# Editing a nanobody against a Spirochaetota PIN domain protein

The target is a PIN domain-containing protein from Spirochaetota, possibly one domain of a longer chain.

Target sequence: MVAYLDCSVLLRYVLLGDTGLRHAMNFPTLVSSELLEIECRRTISRCRLQNELDDTGVVQALLRLDETFEMMDLVEMDAGIKRRAMGSFPVVIKTLDALHLATALALAEQEDQASIQVFSYDKAMNLCARALGFGAPLLV

The site spans helices, strands and connecting loops, and mixes exposed hydrophobic side chains with acidic ones. The binder is a 116-residue nanobody that meets it with all three CDR loops and part of the framework.

Starting binder: EVQLVESGGGLVQAGGSLRLSCAASGSITRIKGMGWYRQAPGKQRVVVASIYSERLISYSNSVKGRFTISRDNAKNTVYLQMNSLKPEDTAVYYCWLVQSLRVQYWGQGTQVTVSS

Co-folded model of the target and the binder:
Amino acid sequence: MVAYLDCSVLLRYVLLGDTGLRHAMNFPTLVSSELLEIECRRTISRCRLQNELDDTGVVQALLRLDETFEMMDLVEMDAGIKRRAMGSFPVVIKTLDALHLATALALAEQEDQASIQVFSYDKAMNLCARALGFGAPLLV
Amino acid sequence: EVQLVESGGGLVQAGGSLRLSCAASGSITRIKGMGWYRQAPGKQRVVVASIYSERLISYSNSVKGRFTISRDNAKNTVYLQMNSLKPEDTAVYYCWLVQSLRVQYWGQGTQVTVSS
Repeated sequence: MVAYLDCSVLLRYVLLGDTGLRHAMNFPTLVSSELLEIECRRTISRCRLQNELDDTGVVQALLRLDETFEMMDLVEMDAGIKRRAMGSFPVVIKTLDALHLATALALAEQEDQASIQVFSYDKAMNLCARALGFGAPLLV
Repeated sequence: EVQLVESGGGLVQAGGSLRLSCAASGSITRIKGMGWYRQAPGKQRVVVASIYSERLISYSNSVKGRFTISRDNAKNTVYLQMNSLKPEDTAVYYCWLVQSLRVQYWGQGTQVTVSS
């Protein structure tokens, strides 16, 4: 049982206290791409520069984010994952979503694919995950 | 290698309480998370609760407000306090522990039976 998390889930938790991360925590294994840290940290930095967070808010968000990373396995993006992300997907998705879903596909080669659940608030990513045979528990 | 030993199961009347314990021993390096699943007769194993830190705790909707998960890091032990028990809580309860993506452990399970 594997929960694959994208940046949107972590950010809603660390910035807004949203419950999406908590639903994923019902899975023994929490994973994502190594891209996750880059995405999340850049977004928090952007929020500070746009005055959506003050200095205290940035520190608190980064502390919560680091705690979350300690509970996750962040998968390295190897040449195979990059090559798969360059390929076709059943739904039009952005490049970073393609890298995330290519990572999930690589994990499916080593895991029971039916047990991989993709957690995202991005509609296109969720539709693509469902079309690839993954669960998408947050799809509305 | 890690061993998980559950205890605290048994027979209890509806409305009663039980406290499950799960002690981890062996070659424990880093615990990312611990939790509980349950499996009722003839049904699939379903989530009950998980704990990754004091702030990162989750419950299934069916147990929220009635069950409390906690962890003693010094003893590598996870607990499940089960209050207001209902007949539908009858199941084998399994403890789990995660150290990494490929290093997960499961207990043998403990039976909880809630009579009407």

Numbering is sequential along each chain and follows no antibody scheme. All structures and binding changes here are computed predictions, not measurements. Each round edits the working design, the best binder so far.

## CDR1, CDR2 and the surface around target Met71

Round 1 makes Y52H, and the variant ranks higher for predicted binding than the starting design. Tyr52 in CDR2 hydrogen-bonds to the backbone of target Met25, Phe27 and Pro28. Histidine gives up those bonds but still rests against target Met25, Leu30 and Met71, so the smaller ring may simply fit better. Y52H is carried forward.

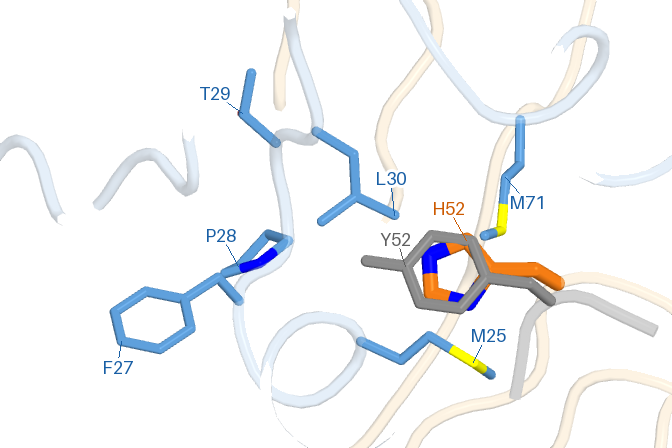
Y52H near target Met25, Leu30 and Met71, with the old side chain gray, the new one orange and target residues blue. The close-ups each come from a single predicted structure, whose polar contacts are dashed; a bond that most other predictions lack is treated as absent in the text.

Round 2 tries K32M, predicted to be a far weaker binder than the working design. Lys32 in CDR1 lies against target Met71 and Met72, hydrogen-bonds to the Met72 backbone and forms a salt bridge with Asp73. The variant cannot be placed reliably. Methionine offers similar bulk without the charged amine, which suggests that the amine matters.

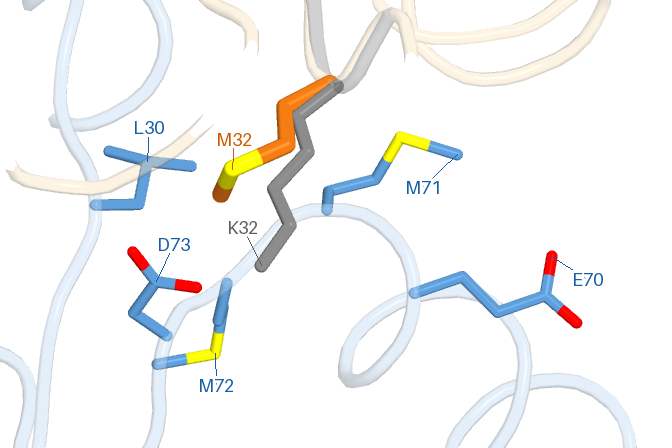
K32M beside target Met71, Met72 and Asp73.

In round 3 the binder carries S50T/R55E/S58A and is greatly impaired in modelled binding. In CDR2, Ser50 hydrogen-bonds to the target's Met25 backbone, Ser58 to its Arg22 backbone and Asn26, and Arg55 pairs with its Glu67. No dependable complex emerges. Losing the Ser58 hydroxyl or setting an acid beside target Glu67 could be responsible, but the edits are not separated.

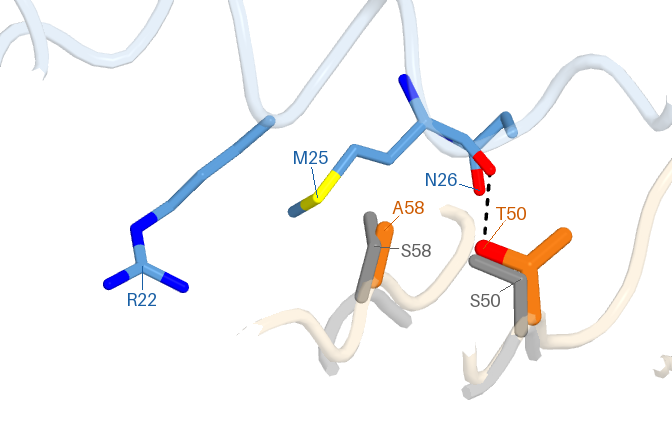
S58A and S50T with target Arg22, Met25 and Asn26.

Round 4 evaluates S53P/L56K/S100Q, which is expected to bind far more weakly. Ser53 hydrogen-bonds to target Glu67, Leu56 nestles among target Tyr13, Met25, Glu67, Thr68 and Met71, and Ser100 in CDR3 only grazes target Asp73. The variant's placement is uncertain. One plausible cost is putting a lysine charge into a largely hydrophobic patch.

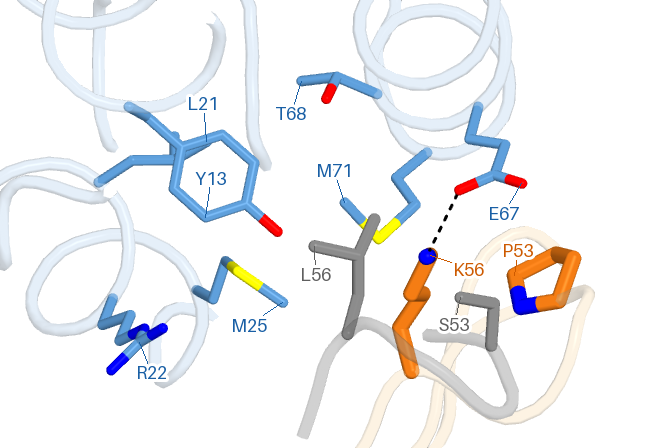
L56K and S53P among target Tyr13, Met25, Glu67 and Met71.

In round 5, the predicted effect of R55S/Q104E on binding is an improvement. Ser55 replaces the arginine's salt bridge to target Glu67 with a hydrogen bond. In CDR3, Glu104 hydrogen-bonds to target Thr29, which glutamine only brushed, and binder Lys32 gains packing against target Asp73. Either edit could account for the gain, and both are kept.

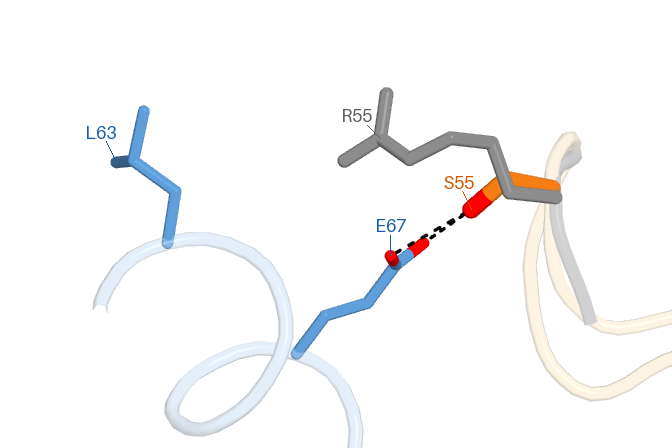
R55S near target Leu63 and Glu67.

## The target's Arg22–Pro28 stretch and neighbouring strands

Round 6 introduces S50P, and predicted affinity is roughly maintained. Proline trades the hydrogen bond to the target Met25 backbone for packing against that residue, so the bond appears dispensable. Elsewhere, binder Arg30 gains a salt bridge to target Glu70, and binder Leu101 loses touch with target Leu107. The working design keeps Ser50.

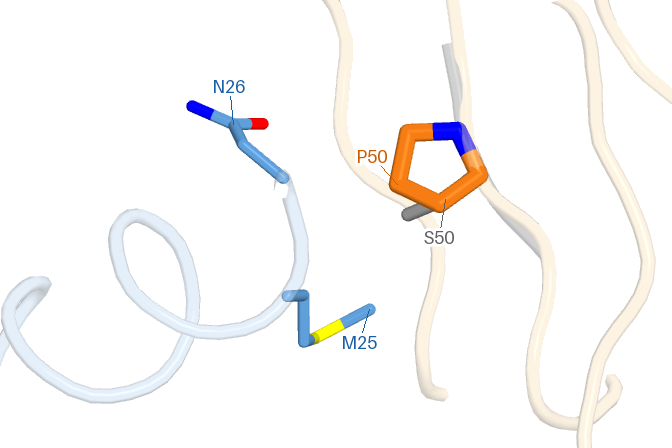
S50P beside target Met25 and Asn26.

Round 7 tests S50Y/L101N, which ranks far below the working design for predicted binding. Leu101 in CDR3 contacts target Val31, Asp73 and Leu107, and its backbone hydrogen-bonds to Asp73. The variant has no trustworthy pose. Asparagine may be too polar for that surface, or tyrosine too bulky for the place Ser50 holds by target Met25.

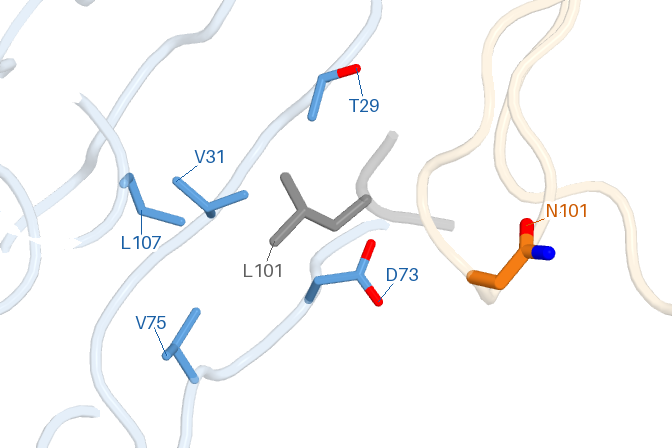
L101N, laid onto the working design's pose, near target Val31, Asp73 and Leu107.

Round 8 makes S58N, giving a much weaker binder by prediction. Ser58 touches target Met25 while hydrogen-bonding to the Arg22 backbone and Asn26. Asparagine can also form hydrogen bonds, yet no reliable complex results, perhaps because it fits poorly among these neighbours.

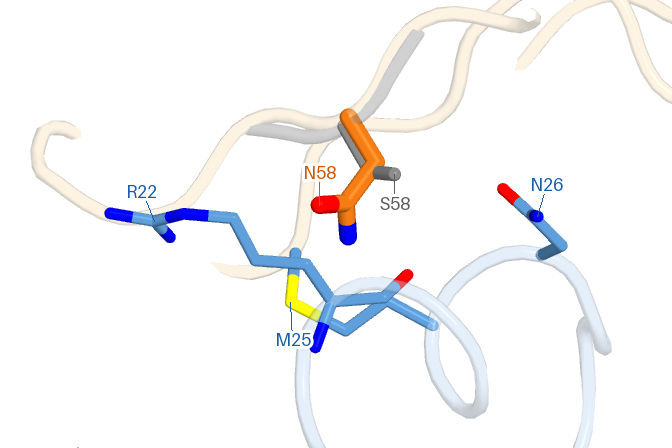
S58N, overlaid on the working design's pose, with target Arg22, Met25 and Asn26.

Carrying L101V in round 9, the binder is severely impaired in computed binding. Valine keeps the backbone bond to target Asp73 and the packing with Val31 and Asp73, but meets Thr29 in place of Leu107. Its shorter shape, branched next to the backbone, may suit this loop less well.

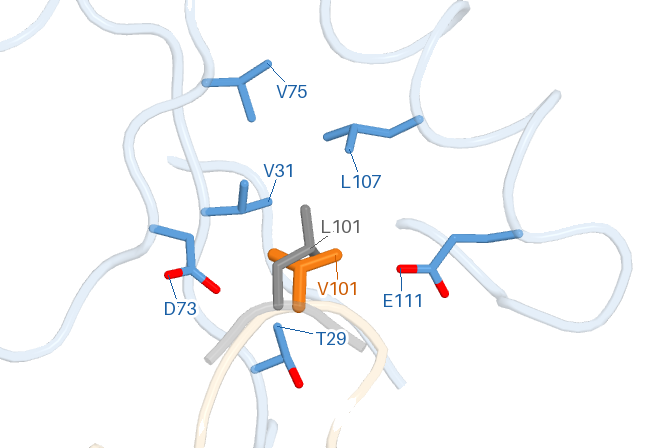
L101V among target Thr29, Val31, Asp73 and Leu107.

Round 10 evaluates S58K/L101D, predicted to bind far more weakly. Lys58 lies along target Arg22 and Met25 without serine's hydrogen bonds, and Asp101 makes no lasting contact. Both edits bring like charges together, near target Arg22 and Asp73 respectively, so either may contribute.

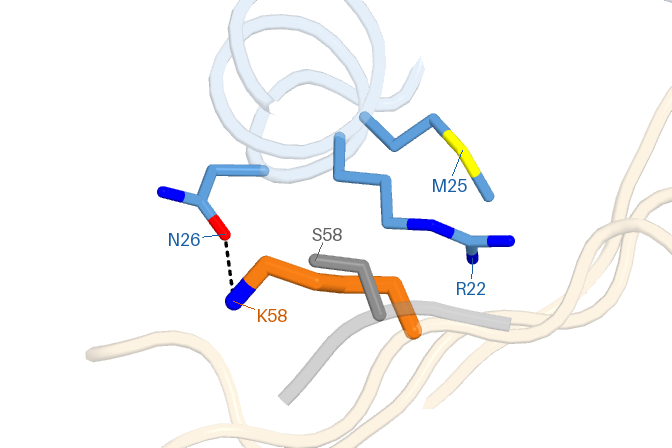
S58K next to target Arg22, Met25 and Asn26.

In round 11, the modelled effect of V98I/L101M/R102S is a large reduction in binding. In CDR3, Val98 rests on target Pro28, Leu101 on target Val31, Asp73 and Leu107, and Arg102 on target Gln110. With the variant's position unresolved, the contacts cannot say which edit does the damage.

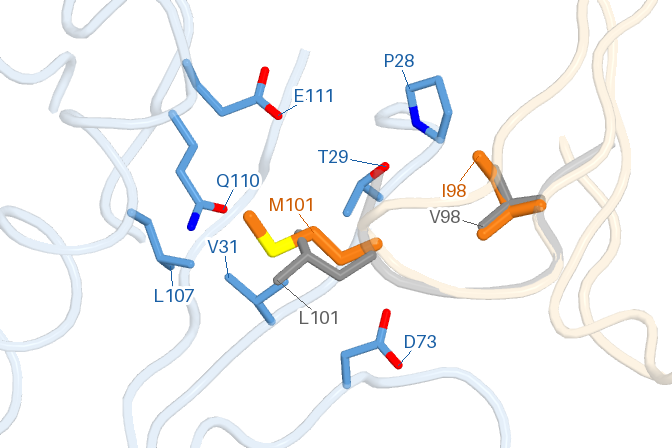
L101M and V98I with target Pro28, Val31, Asp73 and Leu107.

Round 12 tries I57H/S58D, and predicted affinity falls sharply. Ile57 only skims target Arg22 and Met25, whereas Ser58 hydrogen-bonds to the target's Arg22 backbone and Asn26. The variant finds no convincing pose. Aspartate cannot donate a hydrogen bond as serine does, though the histidine may also interfere.

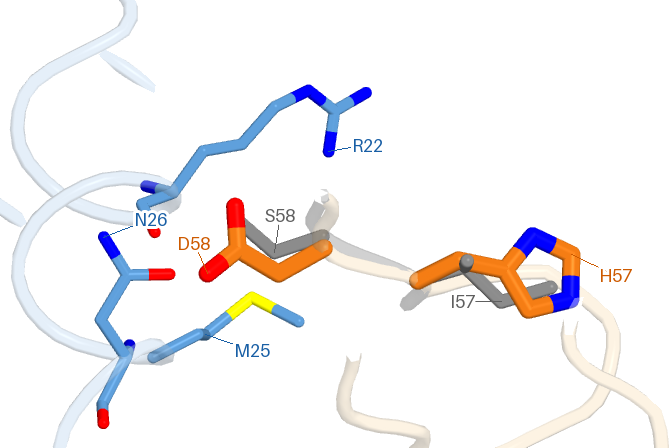
S58D and I57H, laid onto the working design's pose, by target Arg22, Met25 and Asn26.

Round 13 makes V98L, which ranks far lower for computed binding. Val98 joins binder Tyr37, Trp96 and Trp106 around target Pro28. Leucine is also hydrophobic, but the complex is no longer placed with confidence, suggesting little room for a larger side chain.

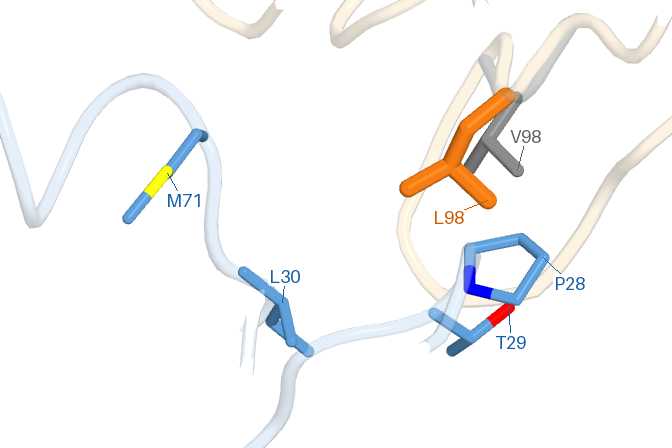
V98L, overlaid on the working design's pose, near target Pro28, Thr29 and Leu30.

Round 14 combines S50P/I57V/S58N, predicted to be a stronger binder than the working design. Pro50 again swaps a hydrogen bond for packing on target Met25, and the Val57 backbone now hydrogen-bonds to target Arg22. Asn58 retains serine's hydrogen-bond partners while leaning on target Arg22 instead of Met25. Binder His52 shifts from target Met25 to Glu70, and binder Leu101 leaves target Val31 and Leu107.

Alone, S50P is neutral and S58N very harmful, so the residues seem to depend on one another. I57V is not tested alone and cannot take the credit. All three edits are carried forward.

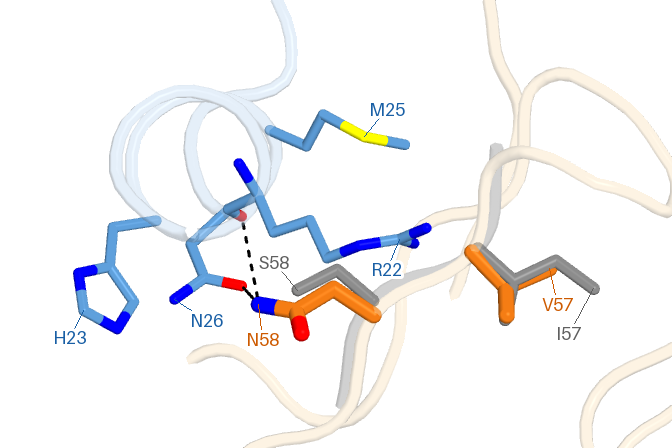
S58N and I57V alongside target Arg22, His23, Met25 and Asn26.

## CDR3 at target Asp73, and the CDR2 hydrophobic contacts

With L101H/R102Q in round 15, the binder is impaired in predicted binding. His101 keeps only the backbone bond to target Asp73. Arg102 hydrogen-bonds to target Gln110 and pairs with Glu111, whereas Gln102 turns toward target Thr29, Val31 and Asp73. Its new bonds to Asp73 apparently do not repay the lost salt bridge and leucine packing.

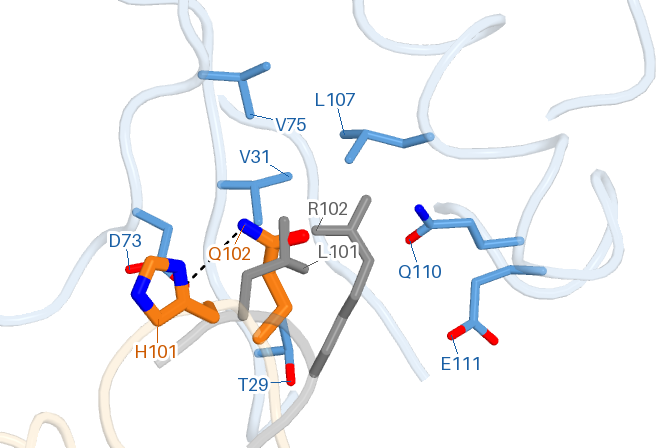
R102Q and L101H with target Val31, Asp73, Gln110 and Glu111.

Round 16 evaluates L101V on the updated working design, and it is expected to bind far more weakly. Valine preserves the contacts with target Asp73 and adds Thr29, while binder Arg102 exchanges its hydrogen bond to target Gln110 for one to the Leu107 backbone. These shifts do not readily explain so large a loss.

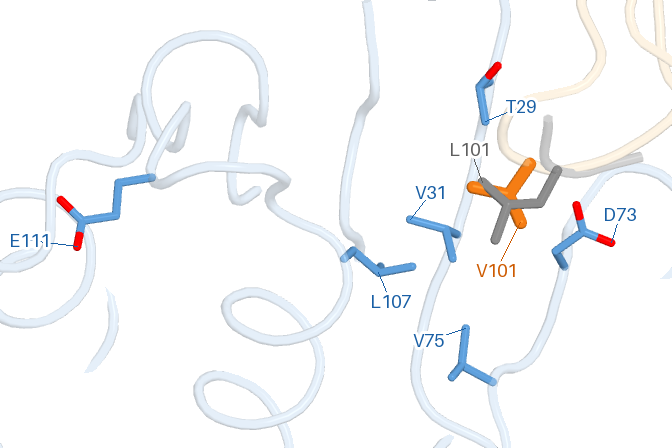
L101V near target Thr29, Asp73, Leu107 and Glu111.

In round 17, the computed effect of H52F/L101I on binding is a large reduction. Phe52 contacts target Met25, Leu30 and Met71, where histidine meets Glu70 and Met71. Ile101 adds target Val31 and Leu107. However, framework Tyr37 and Trp106 lose target Pro28, so the added packing may come at the cost of how the binder sits overall.

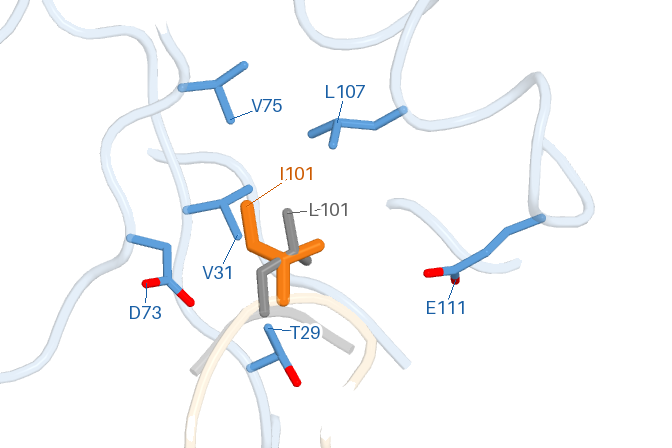
L101I among target Val31, Asp73 and Leu107.

Round 18 tests L56M/L101I, and predicted affinity decreases. Met56 keeps leucine's partners, target Tyr13, Met25, Glu67 and Met71, and Ile101 adds target Thr29, Val31 and Leu107. Meanwhile binder Lys32 loses its packing on target Asp73, and binder Arg102 its bond to target Gln110. Those losses may outweigh the gains, but neither edit is isolated.

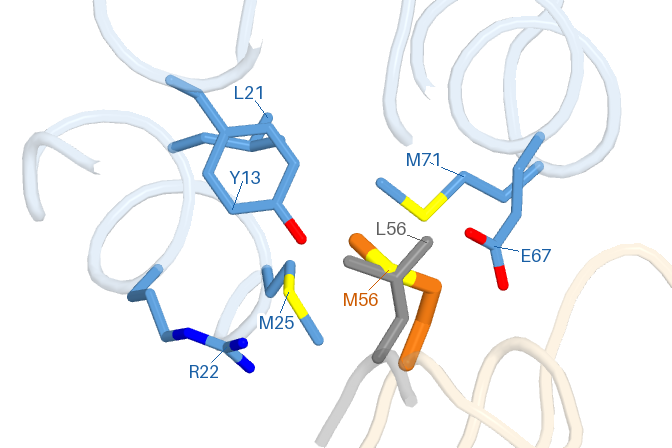
L56M beside target Tyr13, Met25, Glu67 and Met71.

## The whole interface

The best design comes from round 14 and carries S50P/Y52H/R55S/I57V/S58N/Q104E. It ranks far above the start for predicted binding, and its interface is modelled with confidence.

Final binder: EVQLVESGGGLVQAGGSLRLSCAASGSITRIKGMGWYRQAPGKQRVVVAPIHSESLVNYSNSVKGRFTISRDNAKNTVYLQMNSLKPEDTAVYYCWLVQSLRVEYWGQGTQVTVSS

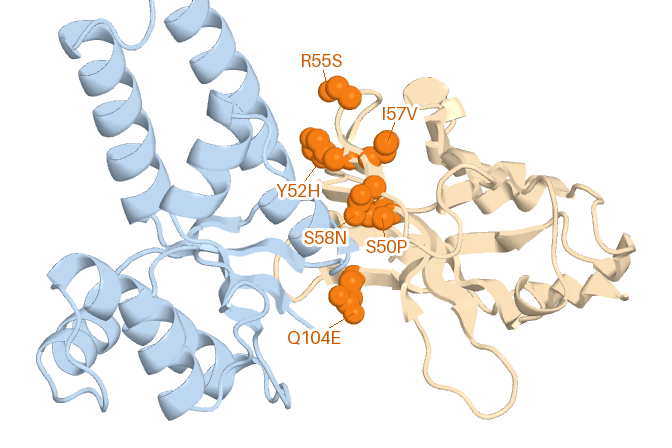
The final complex, with the target pale blue, the binder pale orange and the side chains that differ from the start as orange spheres.

The predictions favor a binder that offers lysine at position 32 to target Asp73 and surrounds target Pro28 with a compact Val98 and aromatic neighbours. In CDR2 they favor histidine at 52, a hydrophobic Leu56, small hydrogen-bonding residues at 53 and 55 facing target Glu67, and Pro50, Val57 and Asn58 as a set. In CDR3 they favor Leu101, Arg102 near target Gln110 and Glu111, and Glu104 near target Thr29. Support for positions 53, 55, 56, 57, 102 and 104 comes only from combined edits.

The predictions argue against removing the charge at binder position 32, enlarging 98 or introducing Asn58 alone. Every variant that replaces Leu101 also fares worse, even when the new side chain touches more of the target.